Target, a thiol-disulfide oxidoreductase from Bacillaceae (possibly one domain of it): MKLRDPLPELTGATTWLNSDALNRQDLIGVTPTLVHFWSISCHLCKNAMPYVNELRDSYQNDVNVIAVHMPLSRQDTDLEKITKVAQAHNMTQPIYIDNELNLSNQFRTRYVPTYYLFDQNGELRHYQTDGKISIIRNRLNRILNK

Starting design, a 77-residue minibinder: SKEEDDKLIKLIKEYAKKNKELMELFEKRGGGEEYMTWYLFVMFKKWMKKNGKNGKSLEELIEEFLESKAKEMKKEQ

Modelled complex:
């Protein structure tokens, strides 16, 4: 995925956690969107999660935060285990479960964690594989003119 | 079944590692061998739904898929 690429349709999830299925149209127009890829087997993802959650909570309705669970192996596809780990790490944001790698393949995401920040028009403005969430906050503030 | 999937995953890994071009593309792309194997398994199952067996052996189908995937990945560079 390259800068200015559009936010893909969020179809093809195995299931969703914490929400009904979200549509691209419902995310675009007013609010930027942070899409973050993680896996239950990813220590760096889990270490960064408190800071992702703090961003979620401090910006509230000024940003859409969506998690994508990308399995790194068959063992990562266990829905019960994904649910338990998500709860243990206080993930209240919508979670797209990507057991068939549909969204991961559209994004061409090969690593976790990976973070994608889309503006209000659904255009990609920033992406990173680093778990340093402060960089994302700075970019988000620019998009929001704060 | 799980047993059939595990056998297929092992076979895909074996054939992928013999394809030097594909291995070089994945090394350049990153992500590690475990993810590569899982990715190829998922993509092979989708590829099979579109292409069918067409009288070919499983090994022939895997080789054909991996060559197609390598060509696709080269275009993405």
């Amino acid at each position: 995925m390259k800068l200015r690429d559009p936010l893909p349709e969020l179809t093809g999830a195995t299931t969703w956690l914490n929400s009904d299925a979200l549509n691209r149209q419902d995310l675009i127009g007013v609010t930027p969107t942070l899409v973050h890829f993680w896996s239950i087997s990813c220590h760096l993802c889990k270490n960064a999660m408190p800071y992702v959650n703090e961003l979620r909570d401090s910006y509230q309705n000024d940003v859409n935060v969506i998690a994508v669970h990308m399995p790194l192996s068959r063992q990562d596809t266990d829905l019960e285990k994904i649910t338990k780990v998500a709860q243990a790490h206080n993930m209240t944001q919508p979670i797209y479960i990507d057991n068939e790698l549909n969204l991961s393949n559209q994004f061409r995401t090969r690593y976790v964690p990976t973070y994608y920040l889309f503006d209000q028009n659904g255009e990609l403005r920033h992406y990173q594989t680093d778990g340093k969430i402060s960089i994302i906050r700075n970019r988000l503030n620019r998009i929001l003119n704060k | 079944s799980k047993e059939e999937d595990d056998k297929l995953i092992k076979l895909i890994k074996e054939y992928a590692k013999k394809n030097k071009e594909l291995m070089e593309l994945f090394e350049k792309r990153g992500g590690g061998e475990e993810y590569m194997t899982w990715y190829l398994f998922v993509m092979f199952k989708k590829w099979m739904k579109k292409n069918g067996k067409n009288g070919k052996s499983l090994e022939e189908l895997i080789e054909e898929f991996l060559e197609s995937k390598a060509k696709e990945m080269k275009k993405e560079q």

The site on the target spans three loop segments, Met70 to Ser73, Asn99 to Leu101 and Arg108 to Tyr111, along with the helical residues Arg74, Gln75, Thr77, Asn102 and Asn105. The binder meets it mainly through helix 3.

All structures and effects described here come from computational prediction, not measurement. Each variant makes one substitution in the binder and is compared with the reference, the best design up to that point.

## Variant 1

Q: What does p.Trp38Tyr, in helix 3, do to the starting design?

A: Predicted binding is far stronger, and this variant becomes the reference. Tryptophan lies against target Leu72, Ser73, Arg74 and Thr77. Tyrosine gives up Leu72, keeps the others, adds Pro71 and Leu101, and hydrogen bonds to the backbone of target Asn99. Its slimmer ring and terminal hydroxyl probably let it bridge two loops. Elsewhere, binder Ile9 reaches target Arg74 and binder Tyr35 reaches target Leu101, while binder Tyr39 loses its hydrogen bond to target Asn105.

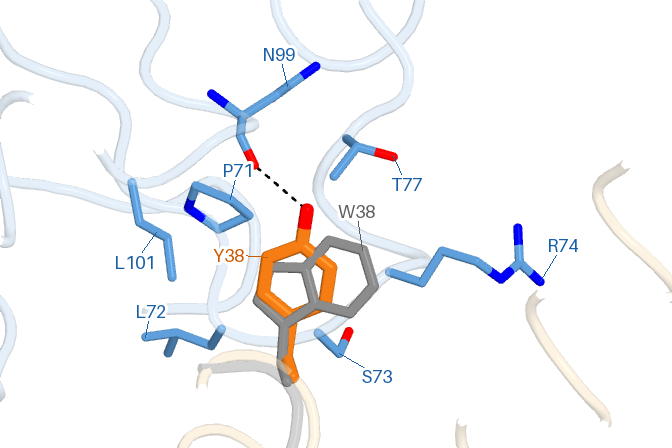
The p.Trp38Tyr substitution, with the old side chain in gray, the new one in orange and target residues, including Pro71, Asn99 and Leu101, in blue. Dashes in these pictures mark polar contacts in a single prediction; the discussion ignores those that don't recur across predictions.

## Variant 2

Q: How does p.Ile9Glu, in helix 1, compare?

A: It ranks about the same and is not kept. Glutamate rests against target Arg74 as isoleucine does and adds a salt bridge, while binder Phe41 also meets that arginine. The cost of stripping water from the charges may cancel the benefit of pairing them.

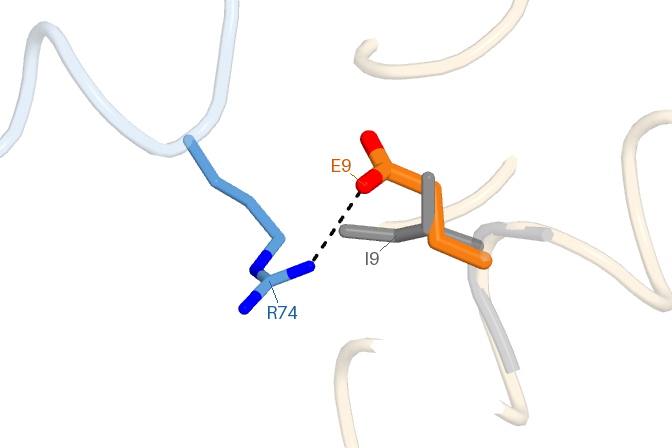
The p.Ile9Glu substitution beside target Arg74.

## Variant 3

Q: What follows from p.Tyr38Asn, in helix 3?

A: It is predicted to destabilize the complex greatly, so Tyr38 stays. No reliable binding arrangement emerges, leaving the new contacts unknown. Asparagine can form hydrogen bonds, but is probably too short to reach the backbone of target Asn99 or fill the space between Pro71 and Leu101.

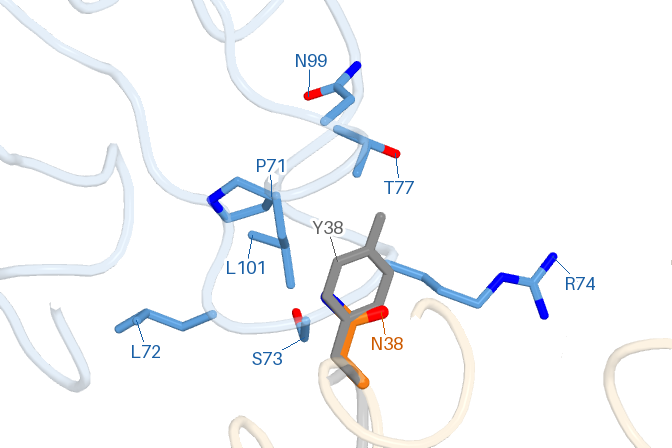
The p.Tyr38Asn substitution with target Pro71, Asn99 and Leu101.

## Variant 4

Q: What is the effect of p.Lys2Glu, at the start of helix 1?

A: Predicted binding is essentially unchanged, as is the reference. Both side chains only graze target Arg74, so the charge reversal probably sits too far out to matter.

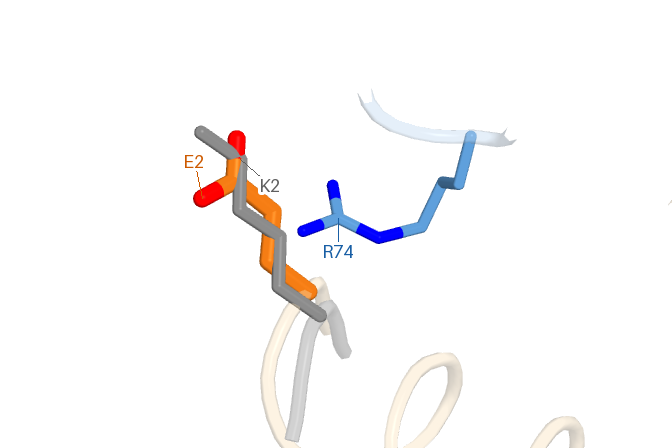
The p.Lys2Glu substitution near target Arg74.

## Variant 5

Q: How does p.Glu34Leu, early in helix 3, fare?

A: The substitution is computed to be highly unfavorable and is dropped. Leucine sits against target Ser73 just as glutamate does, so the contacts do not explain the result. One possibility is that an acidic side chain suits this polar, arginine-bearing stretch of the target.

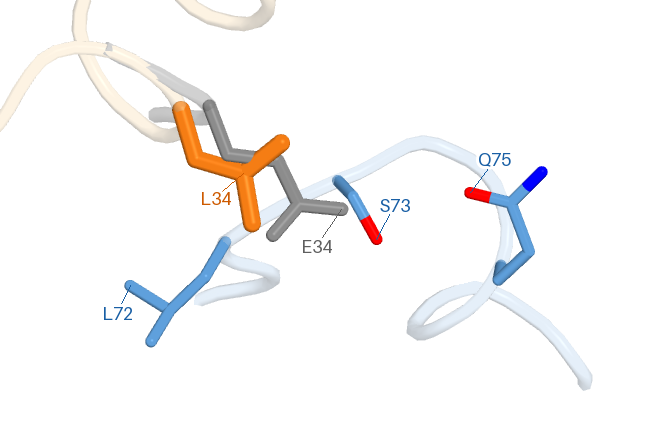
The p.Glu34Leu substitution with target Leu72, Ser73 and Gln75.

## Variant 6

Q: What happens with p.Met43Gln, in helix 3?

A: It is expected to hurt, and Met43 remains. Methionine brushes target Asn105, whereas glutamine has no consistent partner on the target. So faint a contact explains little; the nonpolar methionine may also support the binder's own fold.

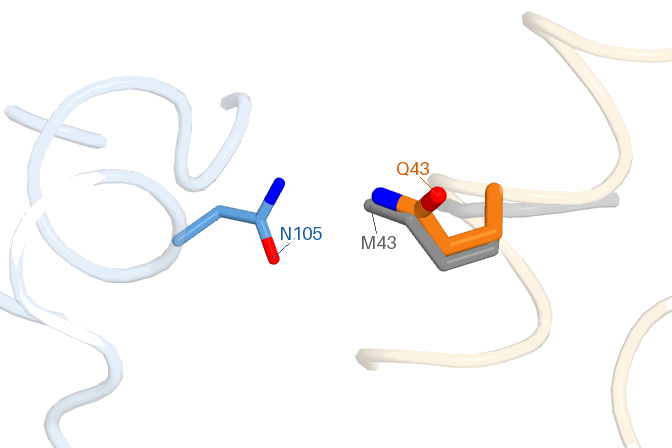
The p.Met43Gln substitution near target Asn105.

## Variant 7

Q: How does p.Arg29Lys, in helix 2, rank?

A: It ranks worse, so the reference keeps Arg29. That arginine lies against target Arg110 despite their shared charge. Lysine loses this packing and sits near another positive residue, target Arg108. Flat guanidinium groups can stack on each other, which may be what lysine cannot reproduce.

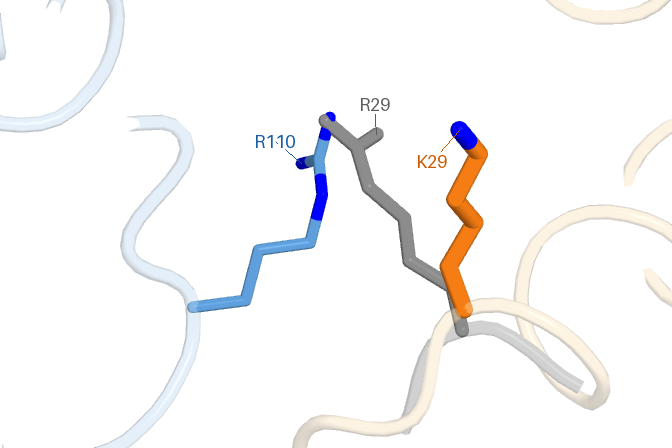
The p.Arg29Lys substitution beside target Arg110.

## Variant 8

Q: What does p.Ile9Thr do in helix 1?

A: Predicted binding is weaker, and the variant is set aside. Isoleucine's packing against target Arg74 fades to a glancing touch with threonine, although binder Phe41 gains contact with that residue. Threonine probably offers too little surface, without glutamate's compensating charge.

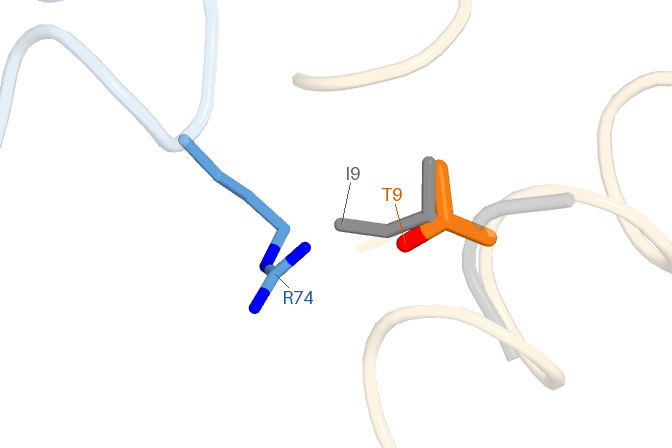
The p.Ile9Thr substitution beside target Arg74.

## Variant 9

Q: What comes of p.Lys2Met, in helix 1?

A: It is computed to be roughly neutral and is not adopted. Methionine, like lysine, only skims target Arg74. Positive, negative and nonpolar side chains rank alike here, suggesting that this position contributes little.

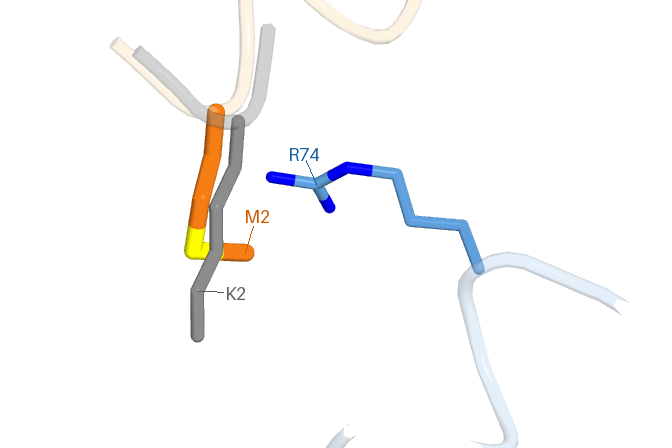
The p.Lys2Met substitution near target Arg74.

## Variant 10

Q: How does the complex respond to p.Val42Gly, in helix 3?

A: The variant ranks far worse, so Val42 stays. Valine nestles against target Glu100 and Leu101; with glycine, the binder cannot be placed with confidence. Removing the side chain probably leaves a gap at the interface, and glycine's flexibility may also loosen the helix.

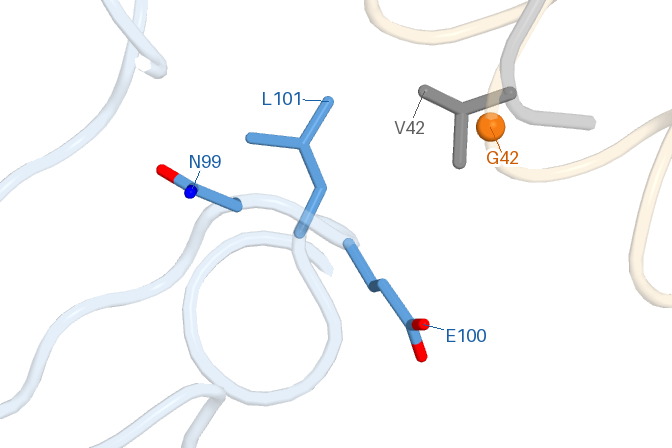
The p.Val42Gly substitution with target Asn99, Glu100 and Leu101.

## Variant 11

Q: What is the outcome of p.Tyr35Arg, in helix 3?

A: Predicted binding is much weaker, and the reference stands. Tyrosine covers target Met70, Leu72 and Leu101, and its backbone hydrogen bonds to that of Leu72. Arginine loses all of this, instead lying against target Arg110 and hydrogen bonding to its backbone. A charged group seems a poor replacement for a ring on this hydrophobic patch.

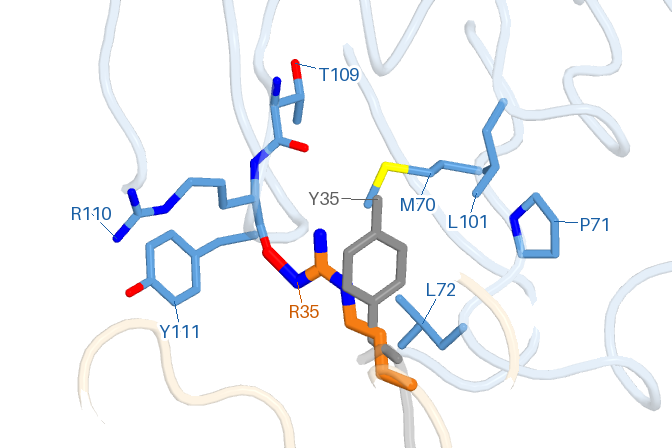
The p.Tyr35Arg substitution with target Met70, Leu72, Leu101 and Arg110.

## Variant 12

Q: What does p.Glu34Lys do in helix 3?

A: It is computed to be unfavorable and is discarded. Glutamate's contact with target Ser73 gives way to a faint touch on target Leu72. Both replacements at this position remove the acid, but charge alone seems insufficient as an explanation, since lysine costs less than neutral leucine.

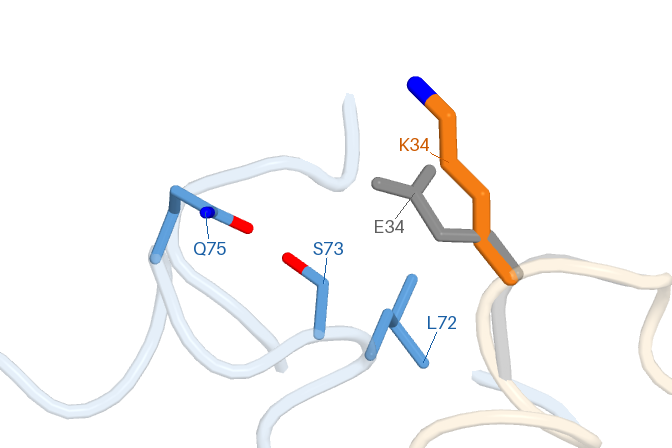
The p.Glu34Lys substitution with target Leu72, Ser73 and Gln75.

## Variant 13

Q: How does p.Ile9Met, in helix 1, compare with the reference?

A: It is expected to hurt, so Ile9 remains. Methionine still lies against target Arg74, and binder Lys2 and Asp5 gain contacts there too. However, binder Tyr35 loses target Leu101. The binder may shift toward the arginine at the expense of more valuable hydrophobic packing.

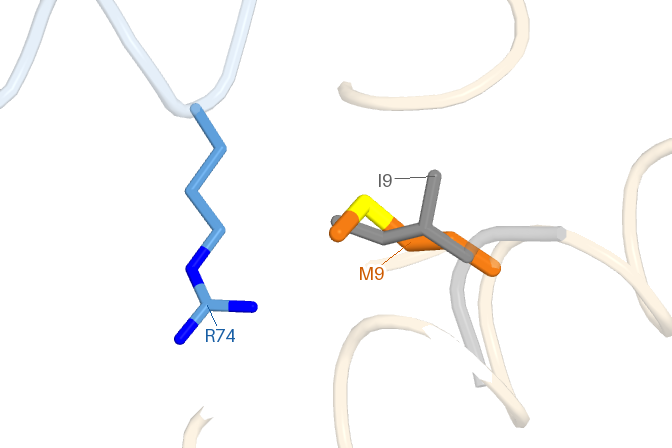
The p.Ile9Met substitution beside target Arg74.

## Variant 14

Q: What results from p.Tyr38Arg, in helix 3?

A: A large destabilization of the complex is predicted, and Tyr38 is retained. Tyrosine's packing and its hydrogen bond to target Asn99 give way to no dependable arrangement. Arginine is long and can donate hydrogen bonds, but it lacks an aromatic ring and would probably bring positive charge close to target Arg74.

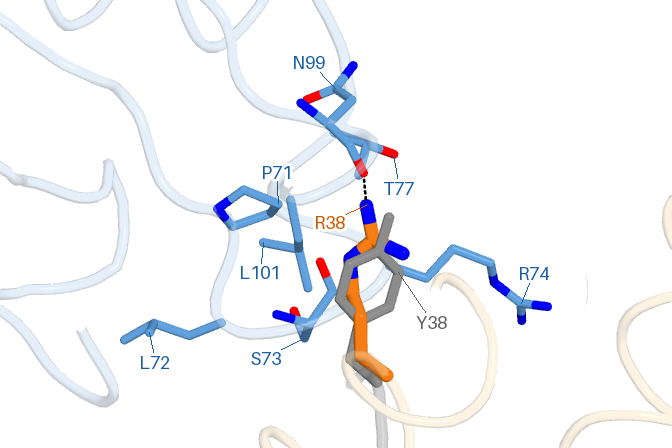
The p.Tyr38Arg substitution with target Arg74, Asn99 and Leu101.

## Variant 15

Q: How does p.Gly30Leu, in the loop between helices 2 and 3, fare?

A: It ranks worse and is not carried forward. Glycine lightly touches target Tyr111, while leucine lightly touches target Arg110. Binder Arg29 loses its packing on Arg110, although binder Asp5 gains contact with target Arg74. A side chain here may reshape the turn and displace its neighbor.

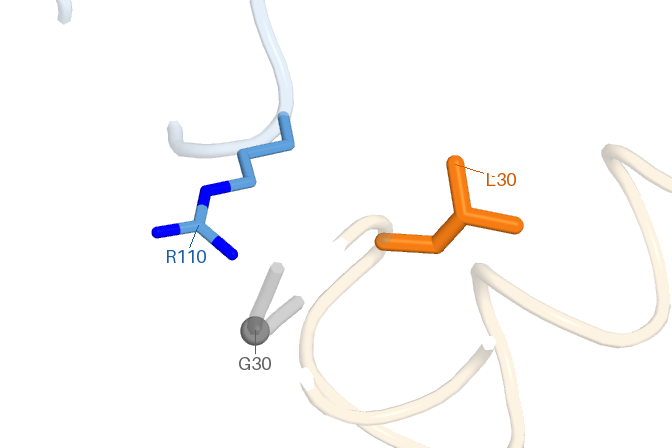
The p.Gly30Leu substitution near target Arg110, with the old binder overlaid on the new pose.

## Variant 16

Q: What is the effect of p.Tyr35Phe, in helix 3?

A: Predicted binding is stronger, and this variant, with both Phe35 and Tyr38, becomes the reference. Phenylalanine keeps the packing on target Met70, Leu72 and Leu101. The backbone hydrogen bond to Leu72 disappears and binder Arg29 nears the like-charged target Arg108, so the contacts alone do not explain the gain. A hydrophobic patch plausibly prefers a ring with no hydroxyl to bury.

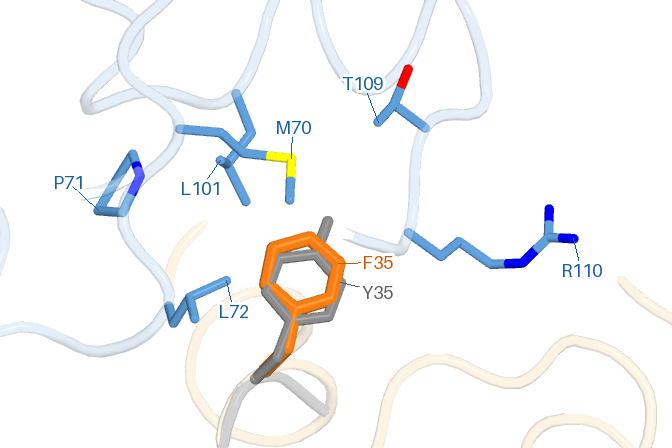
The p.Tyr35Phe substitution with target Met70, Leu72 and Leu101.

## Variant 17

Q: What happens with p.Gly30Asp, in the loop after helix 2?

A: The substitution is computed to be unfavorable, so Gly30 stays. Glycine skims target Arg110 and Tyr111, but aspartate makes no lasting target contact, despite the nearby positive charge. Binder Tyr39 regains its hydrogen bond to target Asn105, and binder Arg29 moves away from target Arg108. Taken with the leucine result, this suggests that the turn needs glycine's small size or backbone freedom.

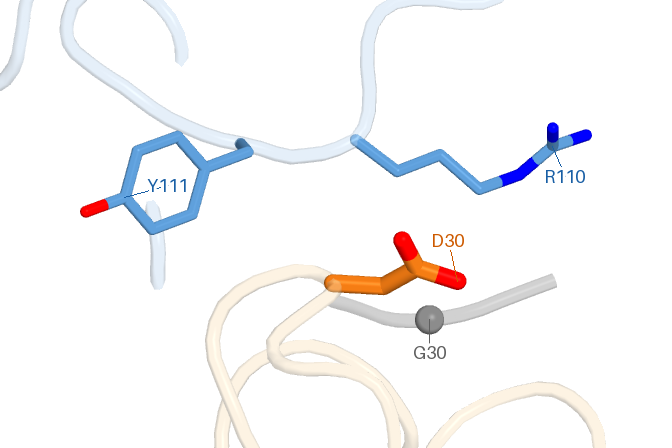
The p.Gly30Asp substitution near target Arg110 and Tyr111.

## Variant 18

Q: What does p.Lys2Glu do in helix 1, now that Phe35 is present?

A: It ranks about level with the reference and is not kept. Glutamate now rests against target Arg74, which lysine only grazes, but forms no salt bridge. Closer contact at this end of the helix apparently adds little.

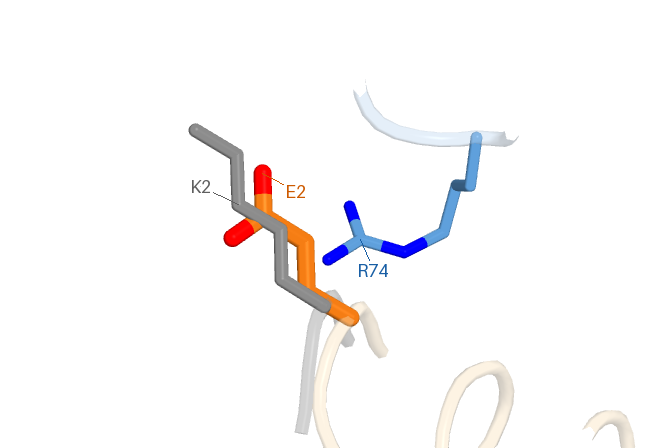
The p.Lys2Glu substitution beside target Arg74.

## Variant 19

Q: How does p.Tyr38Trp, in helix 3, perform alongside Phe35?

A: Predicted binding is far weaker, and Tyr38 stays. Tryptophan regains target Leu72 but loses Pro71, Leu101 and the hydrogen bond to the Asn99 backbone. Binder Ile9 and Arg29 also lose their packing on target Arg74 and Arg110, respectively. Binder Tyr39 gains hydrogen bonds to target Asn105 and Arg110, yet these do not compensate. The bulkier ring probably seats the binder differently.

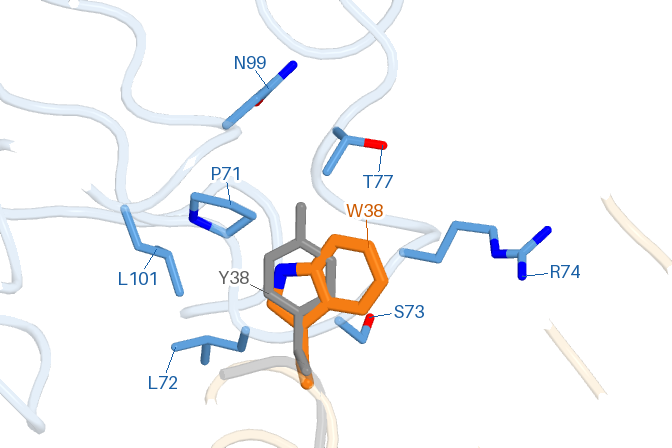
The p.Tyr38Trp substitution with target Pro71, Leu72, Asn99 and Leu101.

## The final design

The best design is variant 16, carrying p.Trp38Tyr and p.Tyr35Phe. It ranks far better than the starting design, and its interface is predicted with confidence.

Final sequence: SKEEDDKLIKLIKEYAKKNKELMELFEKRGGGEEFMTYYLFVMFKKWMKKNGKNGKSLEELIEEFLESKAKEMKKEQ

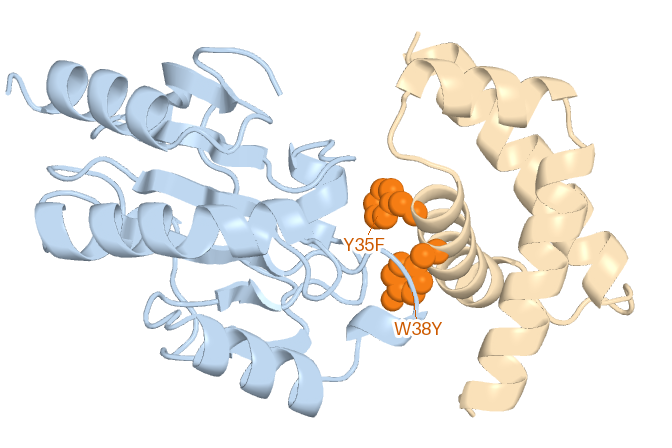
The whole final complex, with the target in pale blue, the binder in pale orange and the side chains changed by p.Tyr35Phe and p.Trp38Tyr as orange spheres.

The predictions favor an interface centered on binder helix 3, with positions 35, 38 and 42 gathered around target Leu101. Position 38 does best with tyrosine, which combines ring packing with a hydrogen bond to the target's Asn99 backbone. Position 35 prefers phenylalanine against target Met70 and Leu72, and position 42 does far better with valine's nonpolar bulk than with glycine.

Around this core, the predictions favor binder Glu34 beside target Ser73, binder Arg29 against target Arg110, glycine at 30 and methionine at 43. Binder position 9 accepts isoleucine or glutamate against target Arg74, and position 2 tolerates every residue tried. Binder Asp6 and Glu76 form modelled salt bridges with target Arg74 and Arg108, and binder Lys46 hydrogen bonds to target Glu100 and Asn102, but these positions are untested.

The largest predicted losses mark what to avoid in the binder: tryptophan, asparagine or arginine at 38, arginine at 35, glycine at 42 and leucine at 34. Extra contacts at the rim are not expected to make up for disturbing the central packing.